# Side-chain replacements in a nanobody against a DUF4926 protein

The target is a DUF4926 domain-containing protein from Xanthomonadaceae, and the sequence used may be just one domain of it. Its binding site combines hydrophobic side chains on strands with neighbouring loops and an acidic helical stretch.

Target sequence: MSAIRELDVVRVISLEGMRCGLEERYARAPRIGDIAAVVMLLRAPKHADGYLCECVAEDGATCWLATFPRGSIEAVVATP

Starting nanobody (VHH): QVQLVESGGGLVRTGGSLRLSCAASGSSSRNYMFKWYRQAPGLQREWIATILTADRISYASSVEGRFTGSRENEETVYLYLNNLEPEDTAVYYCEVTELWTMEGYWGQGTQVTVSS

Structure prediction before any mutation:
Amino acid sequence: MSAIRELDVVRVISLEGMRCGLEERYARAPRIGDIAAVVMLLRAPKHADGYLCECVAEDGATCWLATFPRGSIEAVVATP
Amino acid sequence: QVQLVESGGGLVRTGGSLRLSCAASGSSSRNYMFKWYRQAPGLQREWIATILTADRISYASSVEGRFTGSRENEETVYLYLNNLEPEDTAVYYCEVTELWTMEGYWGQGTQVTVSS
Repeated sequence: MSAIRELDVVRVISLEGMRCGLEERYARAPRIGDIAAVVMLLRAPKHADGYLCECVAEDGATCWLATFPRGSIEAVVATP
Repeated sequence: QVQLVESGGGLVRTGGSLRLSCAASGSSSRNYMFKWYRQAPGLQREWIATILTADRISYASSVEGRFTGSRENEETVYLYLNNLEPEDTAVYYCEVTELWTMEGYWGQGTQVTVSS
């Protein structure tokens, strides 16, 4: 799998290991197929890496903010 | 276990200003997202601000333009309360989310009282 970095665009491909905070003002929970941006790389000395992702609706409002393991997201490659 | 220390509350007159502080400790990763809430007696808790990074800060419409959040470092944030009105009287709470786990932790609150 290729490296994923801050500001990369990703697609949610699994909800396994996903962690979502209790934020009542967000519109909904993450769903498989959602497109999101990586806001932050989360590293800890004794834990697997995490990826904080933000999904933004078509009107610009944040749909959700959630943390995913590497295996639950994939990079989105722009098409020509 | 994450621990929070809130400070900076007090009594001020209408039009005055205060700076609230929140400091988190206890996580080896130090990946914290901070939120500020307030609760006046008899009312539901109100979200006022979320501080994700120094450059990613959002506000409730009720306080936008008067309150400003800032992040000093990974473990400490401030909330600047300006042009205070008696309706801003409340206990102000800091909540921190450890982003690696998405677990949330609350402070004990700090009282802000705005007199006429």

Residues are numbered sequentially along each chain, not by an antibody scheme. All structures and outcomes here are computed predictions, with no laboratory measurement behind them. Each candidate is made from, and compared with, the best design so far, called the reference. Replacements are always in the binder.

## K35V and L99F

Binder K35, in CDR1, forms a salt bridge with target E23. Binder L99, in CDR3, rests against target M40, L42 and L52, with a backbone hydrogen bond to target T67. Together, K35V and L99F are expected to lower affinity. The candidate cannot be placed reliably, and either the lost charge or the bulkier ring could be responsible.

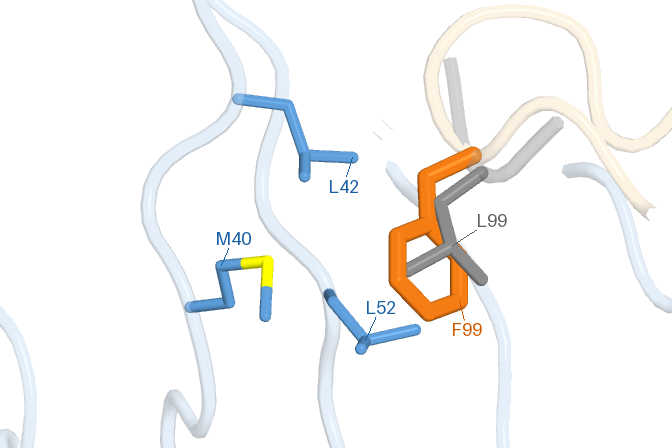
L99F beside target M40, L42 and L52, with the old side chain gray, the new one orange and target residues blue. Dashes in these pictures mark polar contacts in a single prediction; some don't hold up in repeat predictions, and the text doesn't count them.

## W100T

Binder W100, in CDR3, lies against target L42, A44 and H47. What W100T does, basically, is reduce predicted binding. No dependable pose emerges. Threonine is probably too small and polar to cover this patch.

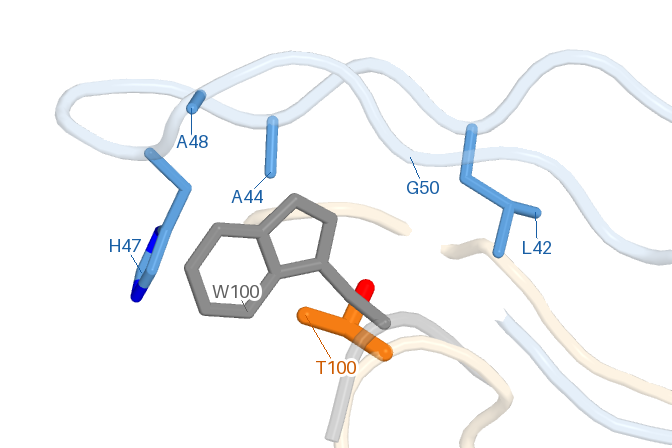
W100T near target L42, A44 and H47.

## N31L and W100L

Binder N31, in CDR1, touches target L42, at the patch covered by binder W100. With N31L and W100L, this is likely a far poorer binder than the reference. Its placement is uncertain. Leucine lacks tryptophan's flat face and asparagine's polarity, and either loss could matter.

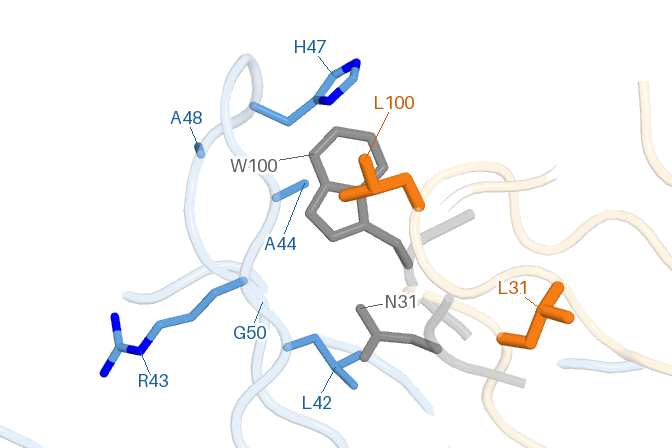
N31L and W100L, overlaid on the reference pose, near target L42, R43, A44 and H47.

## A54P

Binder A54, in CDR2, has no lasting contact with the target. A54P is expected to leave affinity about the same. Proline makes no lasting contact either, though binder W100 now reaches target A48. This position seems peripheral, and the reference is kept.

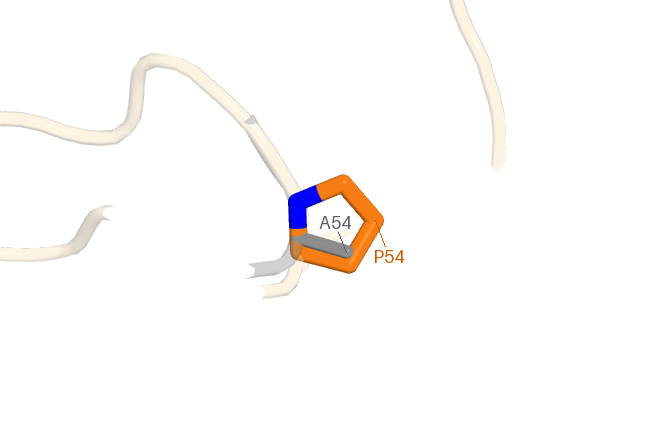
A54P, with no target residue close enough to draw.

## L99I

Binder L99 sits against the hydrophobic trio of target M40, L42 and L52. In the prediction, L99I reduces binding, and the pose becomes uncertain. Isoleucine matches leucine in size but branches nearer the backbone, so shape appears to matter as well as hydrophobicity.

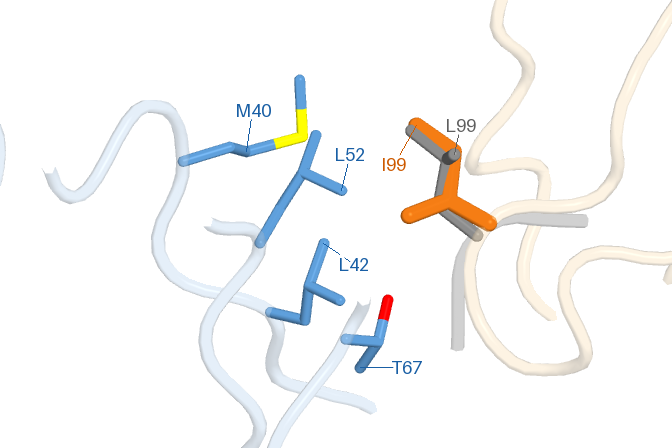
L99I among target M40, L42, L52 and T67.

## L99K and T101G

Binder L99 occupies that hydrophobic surface, while T101, also in CDR3, only grazes target R19. L99K with T101G likely makes a much poorer binder, with no trustworthy pose. A charge among nonpolar side chains is a plausible cause, but glycine may also loosen the loop.

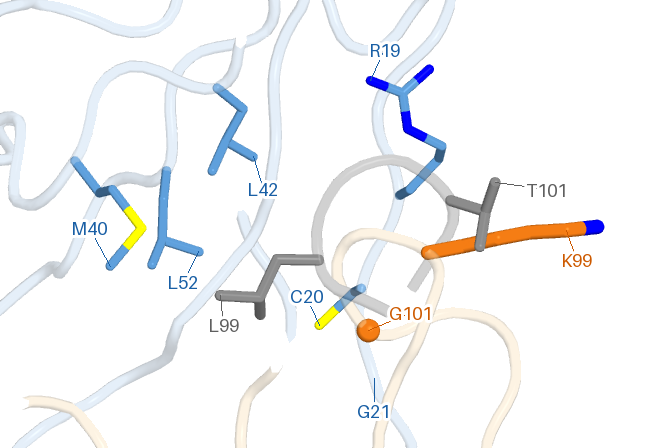
L99K and T101G, overlaid on the reference pose, near target R19, M40, L42 and L52.

## S29G and L99F

Binder S29, in CDR1, brushes target R43 and A44, and binder L99 meets target M40, L42 and L52. S29G with L99F is expected to lower affinity, and no reliable placement is found. Both candidates with L99F fare worse, which suggests a poorly fitting ring, although it is never tried alone.

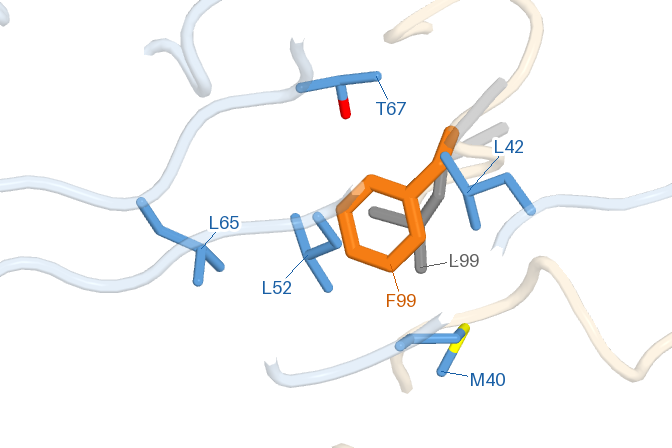
L99F near target M40, L42, L52 and L65.

## T50G and W100V

Binder T50, in CDR2, hydrogen-bonds to target R25, and binder W100 covers target L42, A44 and H47. What T50G and W100V do together is sharply reduce predicted binding. The pose is unresolved. Valine probably leaves the patch exposed, while glycine removes a hydroxyl, and their effects cannot be separated.

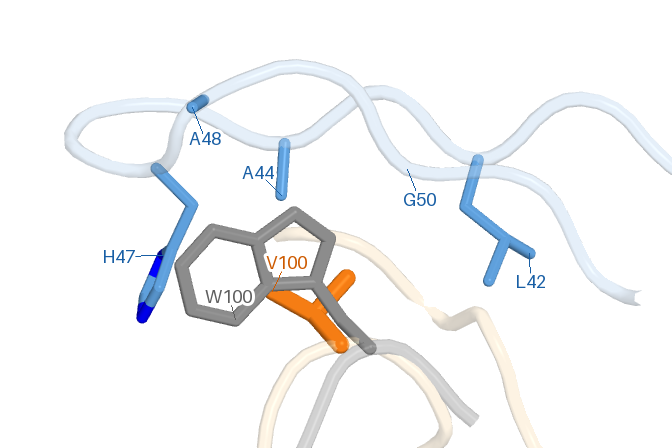
W100V near target L42, A44 and H47.

## W100F

Binder W100 presents its double ring to target L42, A44 and H47. W100F likely makes a better binder than the reference. Phenylalanine keeps those contacts and adds target R43, suggesting that a compact aromatic ring fits this loop more closely. Binder R56 gains contact with target V39, while binder T50 loses its hydrogen bond to target R25. This candidate becomes the reference.

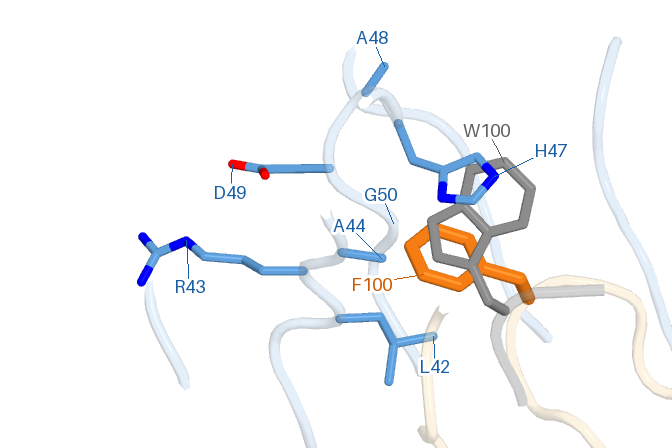
W100F beside target L42, R43, A44 and H47.

## R56K and T101S

Binder R56, in CDR2, leans on target V39, and binder T101 skims target R19. R56K with T101S is expected to raise affinity. Both new side chains touch those same partners only lightly, while binder M102 gains contact with target T67. Trimming the edges may let CDR3 settle, but neither replacement can be credited alone. Both join W100F in the reference.

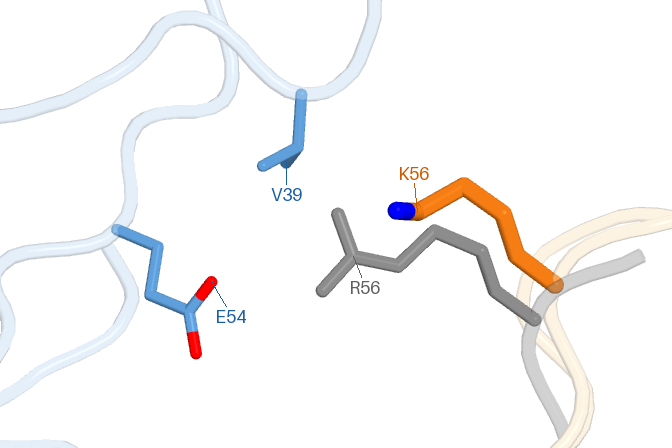
R56K near target V39 and E54.

## N31L

Binder N31 touches target L42 and, in this reference, hydrogen-bonds to the backbone of target R43. N31L alone greatly reduces predicted binding and leaves no credible pose. A bulky nonpolar side chain may be hard to accommodate beside the target's polar backbone.

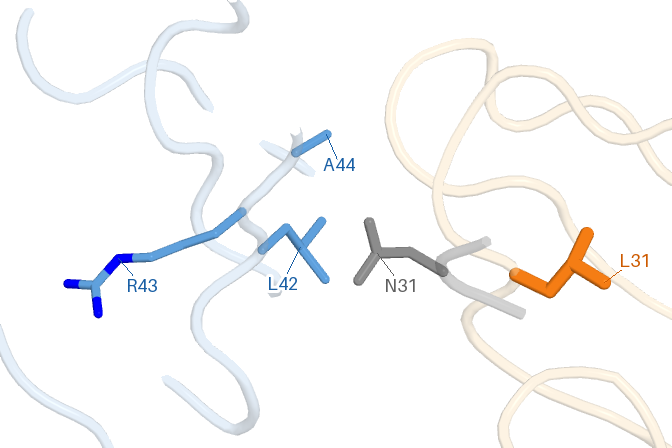
N31L, overlaid on the reference pose, near target L42, R43 and A44.

## S29G and L52K

Binder S29 lightly meets target R43 and A44. Binder L52, in CDR2, nestles against target M40 and the target's own L52. With S29G and L52K, the nanobody is likely a far poorer binder.

Glycine makes no lasting contact, and lysine turns to target L65 and a salt bridge with target E54. Binder K35 and Y37 also gain polar contacts with target E23. These gains may not repay the lost hydrophobic packing, though the glycine's share is unknown.

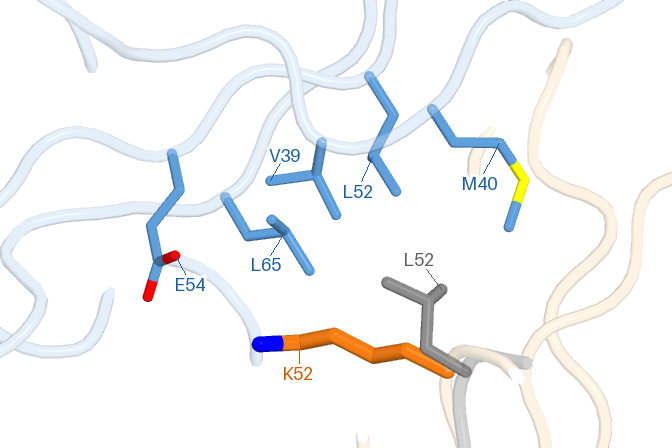
L52K near target M40, L52, E54 and L65.

## S29Y and M102D

Binder S29 lies at the edge of target R43 and A44, whereas binder M102, in CDR3, spans target R19, C20, E24, L52 and T67. S29Y with M102D is expected to lower affinity greatly.

The pose shifts. Tyrosine meets target A44 and P45, and aspartate forms a salt bridge with target R19, but binder M33 and K35 lose target E24, and binder L99 loses target L52. A short charged group probably cannot replace methionine's broad coverage, though tyrosine may also drive the shift.

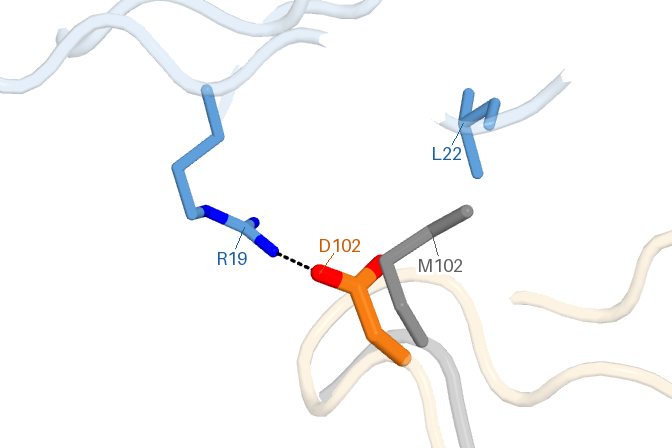
M102D near target R19 and L22, with the old binder laid onto the new pose.

## M33R

Binder M33, in CDR1, fits against target E24 and L65. What M33R does, basically, is cut predicted binding sharply. The complex has no dependable pose. Despite the nearby glutamate, arginine is probably too long and polar for the space beside target L65.

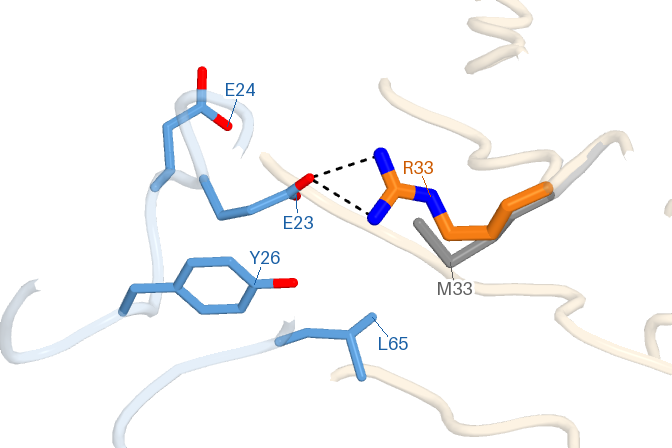
M33R near target E23, E24, Y26 and L65.

## K35I and M102E

Binder K35 now pairs with target E24, which binder M102 also touches. K35I with M102E likely makes a much poorer binder, and its position is uncertain. The pair removes a positive charge and adds a negative one near an acidic helix, so repulsion is a reasonable guess.

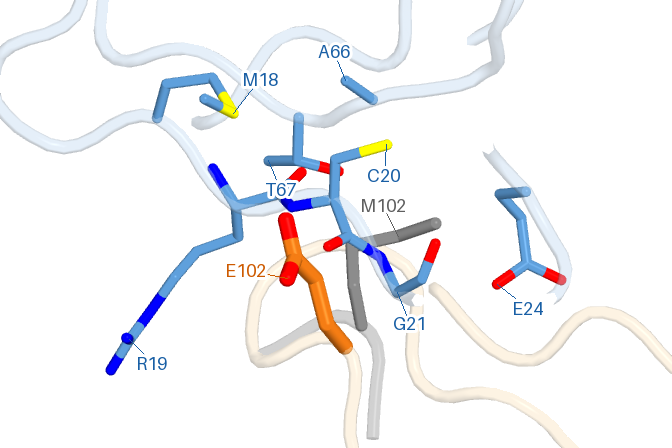
M102E, overlaid on the reference pose, near target R19, C20, E24 and T67.

## F100P

Binder F100 covers target L42, R43, A44 and H47. F100P is expected to lower affinity. Proline leaves that patch for target T67, making a backbone hydrogen bond there as binder L99 loses its own. Binder L52 also slips from target M40 and L52 toward L65. Losing the aromatic face and constraining the backbone probably both disturb the fit.

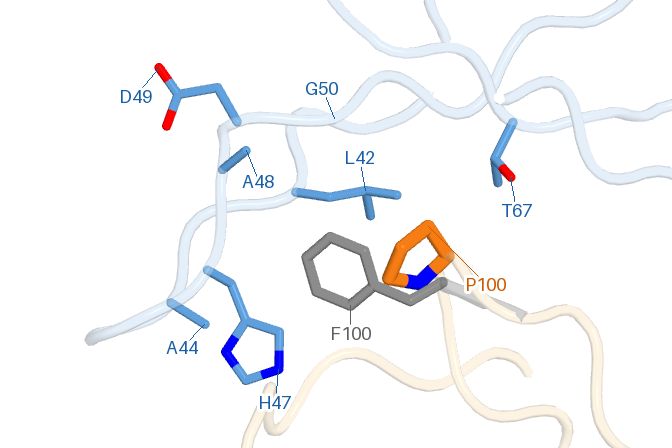
F100P near target L42, A44, H47 and T67.

## L99Y

Binder L99 touches target L42 and L52 and hydrogen-bonds through its backbone to target T67. L99Y strongly reduces predicted binding. Tyrosine keeps these contacts and adds target M40, but binder L52 loses target M40 and L52, and binder M33 loses target E24. The larger ring seems to crowd out its neighbours.

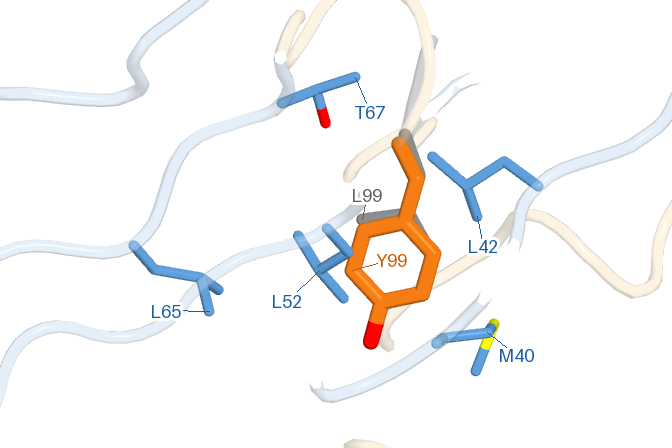
L99Y among target M40, L42, L52, L65 and T67.

## N31S and T53S

Binder N31 contacts target L42 and the backbone of target R43, while binder T53, in CDR2, just reaches target M40. N31S with T53S likely makes a better binder.

Binder S31 only brushes target R43, so the old hydrogen bond appears dispensable. Binder S53 still grazes target M40, and binder S29 gains contact with target H47. Smaller side chains may allow a closer approach, but the contacts do not clearly explain the gain or assign it to either replacement. Both are kept.

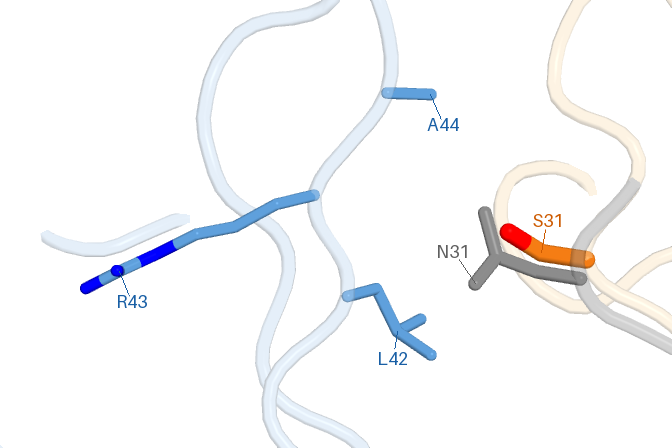
N31S near target L42, R43 and A44.

## The resulting design

The best design carries N31S, T53S, R56K, W100F and T101S. It is predicted to bind far better than the starting nanobody, with a confidently modelled interface.

Final sequence: QVQLVESGGGLVRTGGSLRLSCAASGSSSRSYMFKWYRQAPGLQREWIATILSADKISYASSVEGRFTGSRENEETVYLYLNNLEPEDTAVYYCEVTELFSMEGYWGQGTQVTVSS

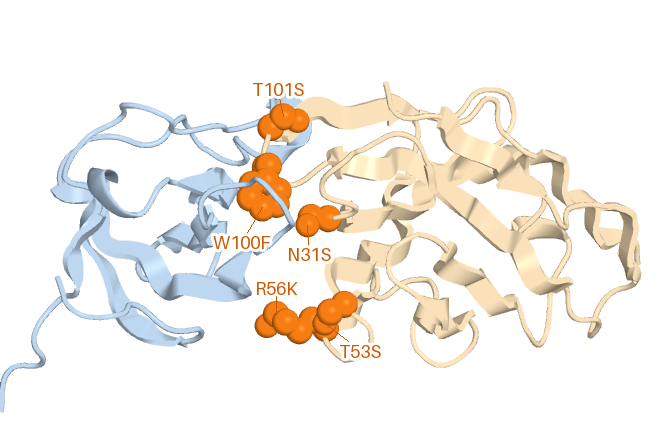
The final complex, with the target pale blue, the binder pale orange and side chains that differ from the start as orange spheres.

## What this target wants from a binder

The predictions favor a hydrophobic centre with closely matched shapes. Binder position 99 suits leucine, set against target L42 and L52 with its backbone bonded to target T67. Position 100 suits an aromatic ring, preferably phenylalanine, over target L42, R43, A44 and H47. Binder M33, L52 and M102 extend the nonpolar surface, although only M33 is tested alone.

At the acidic helix, the modelled interface pairs binder K35 with target E24 and binder framework R45 with target E23. Binder E95 lies close to the like-charged target E24, an untested liability. Around the rim, the predictions favor serine at binder positions 31, 53 and 101 and lysine at 56, all introduced in pairs.

The predictions argue against changing the shape at binder position 99, removing the aromatic ring at 100, placing leucine at 31, giving up the lysine at 35, or putting charges into the hydrophobic centre. Even a new salt bridge can accompany weaker predicted binding when the surrounding packing is lost.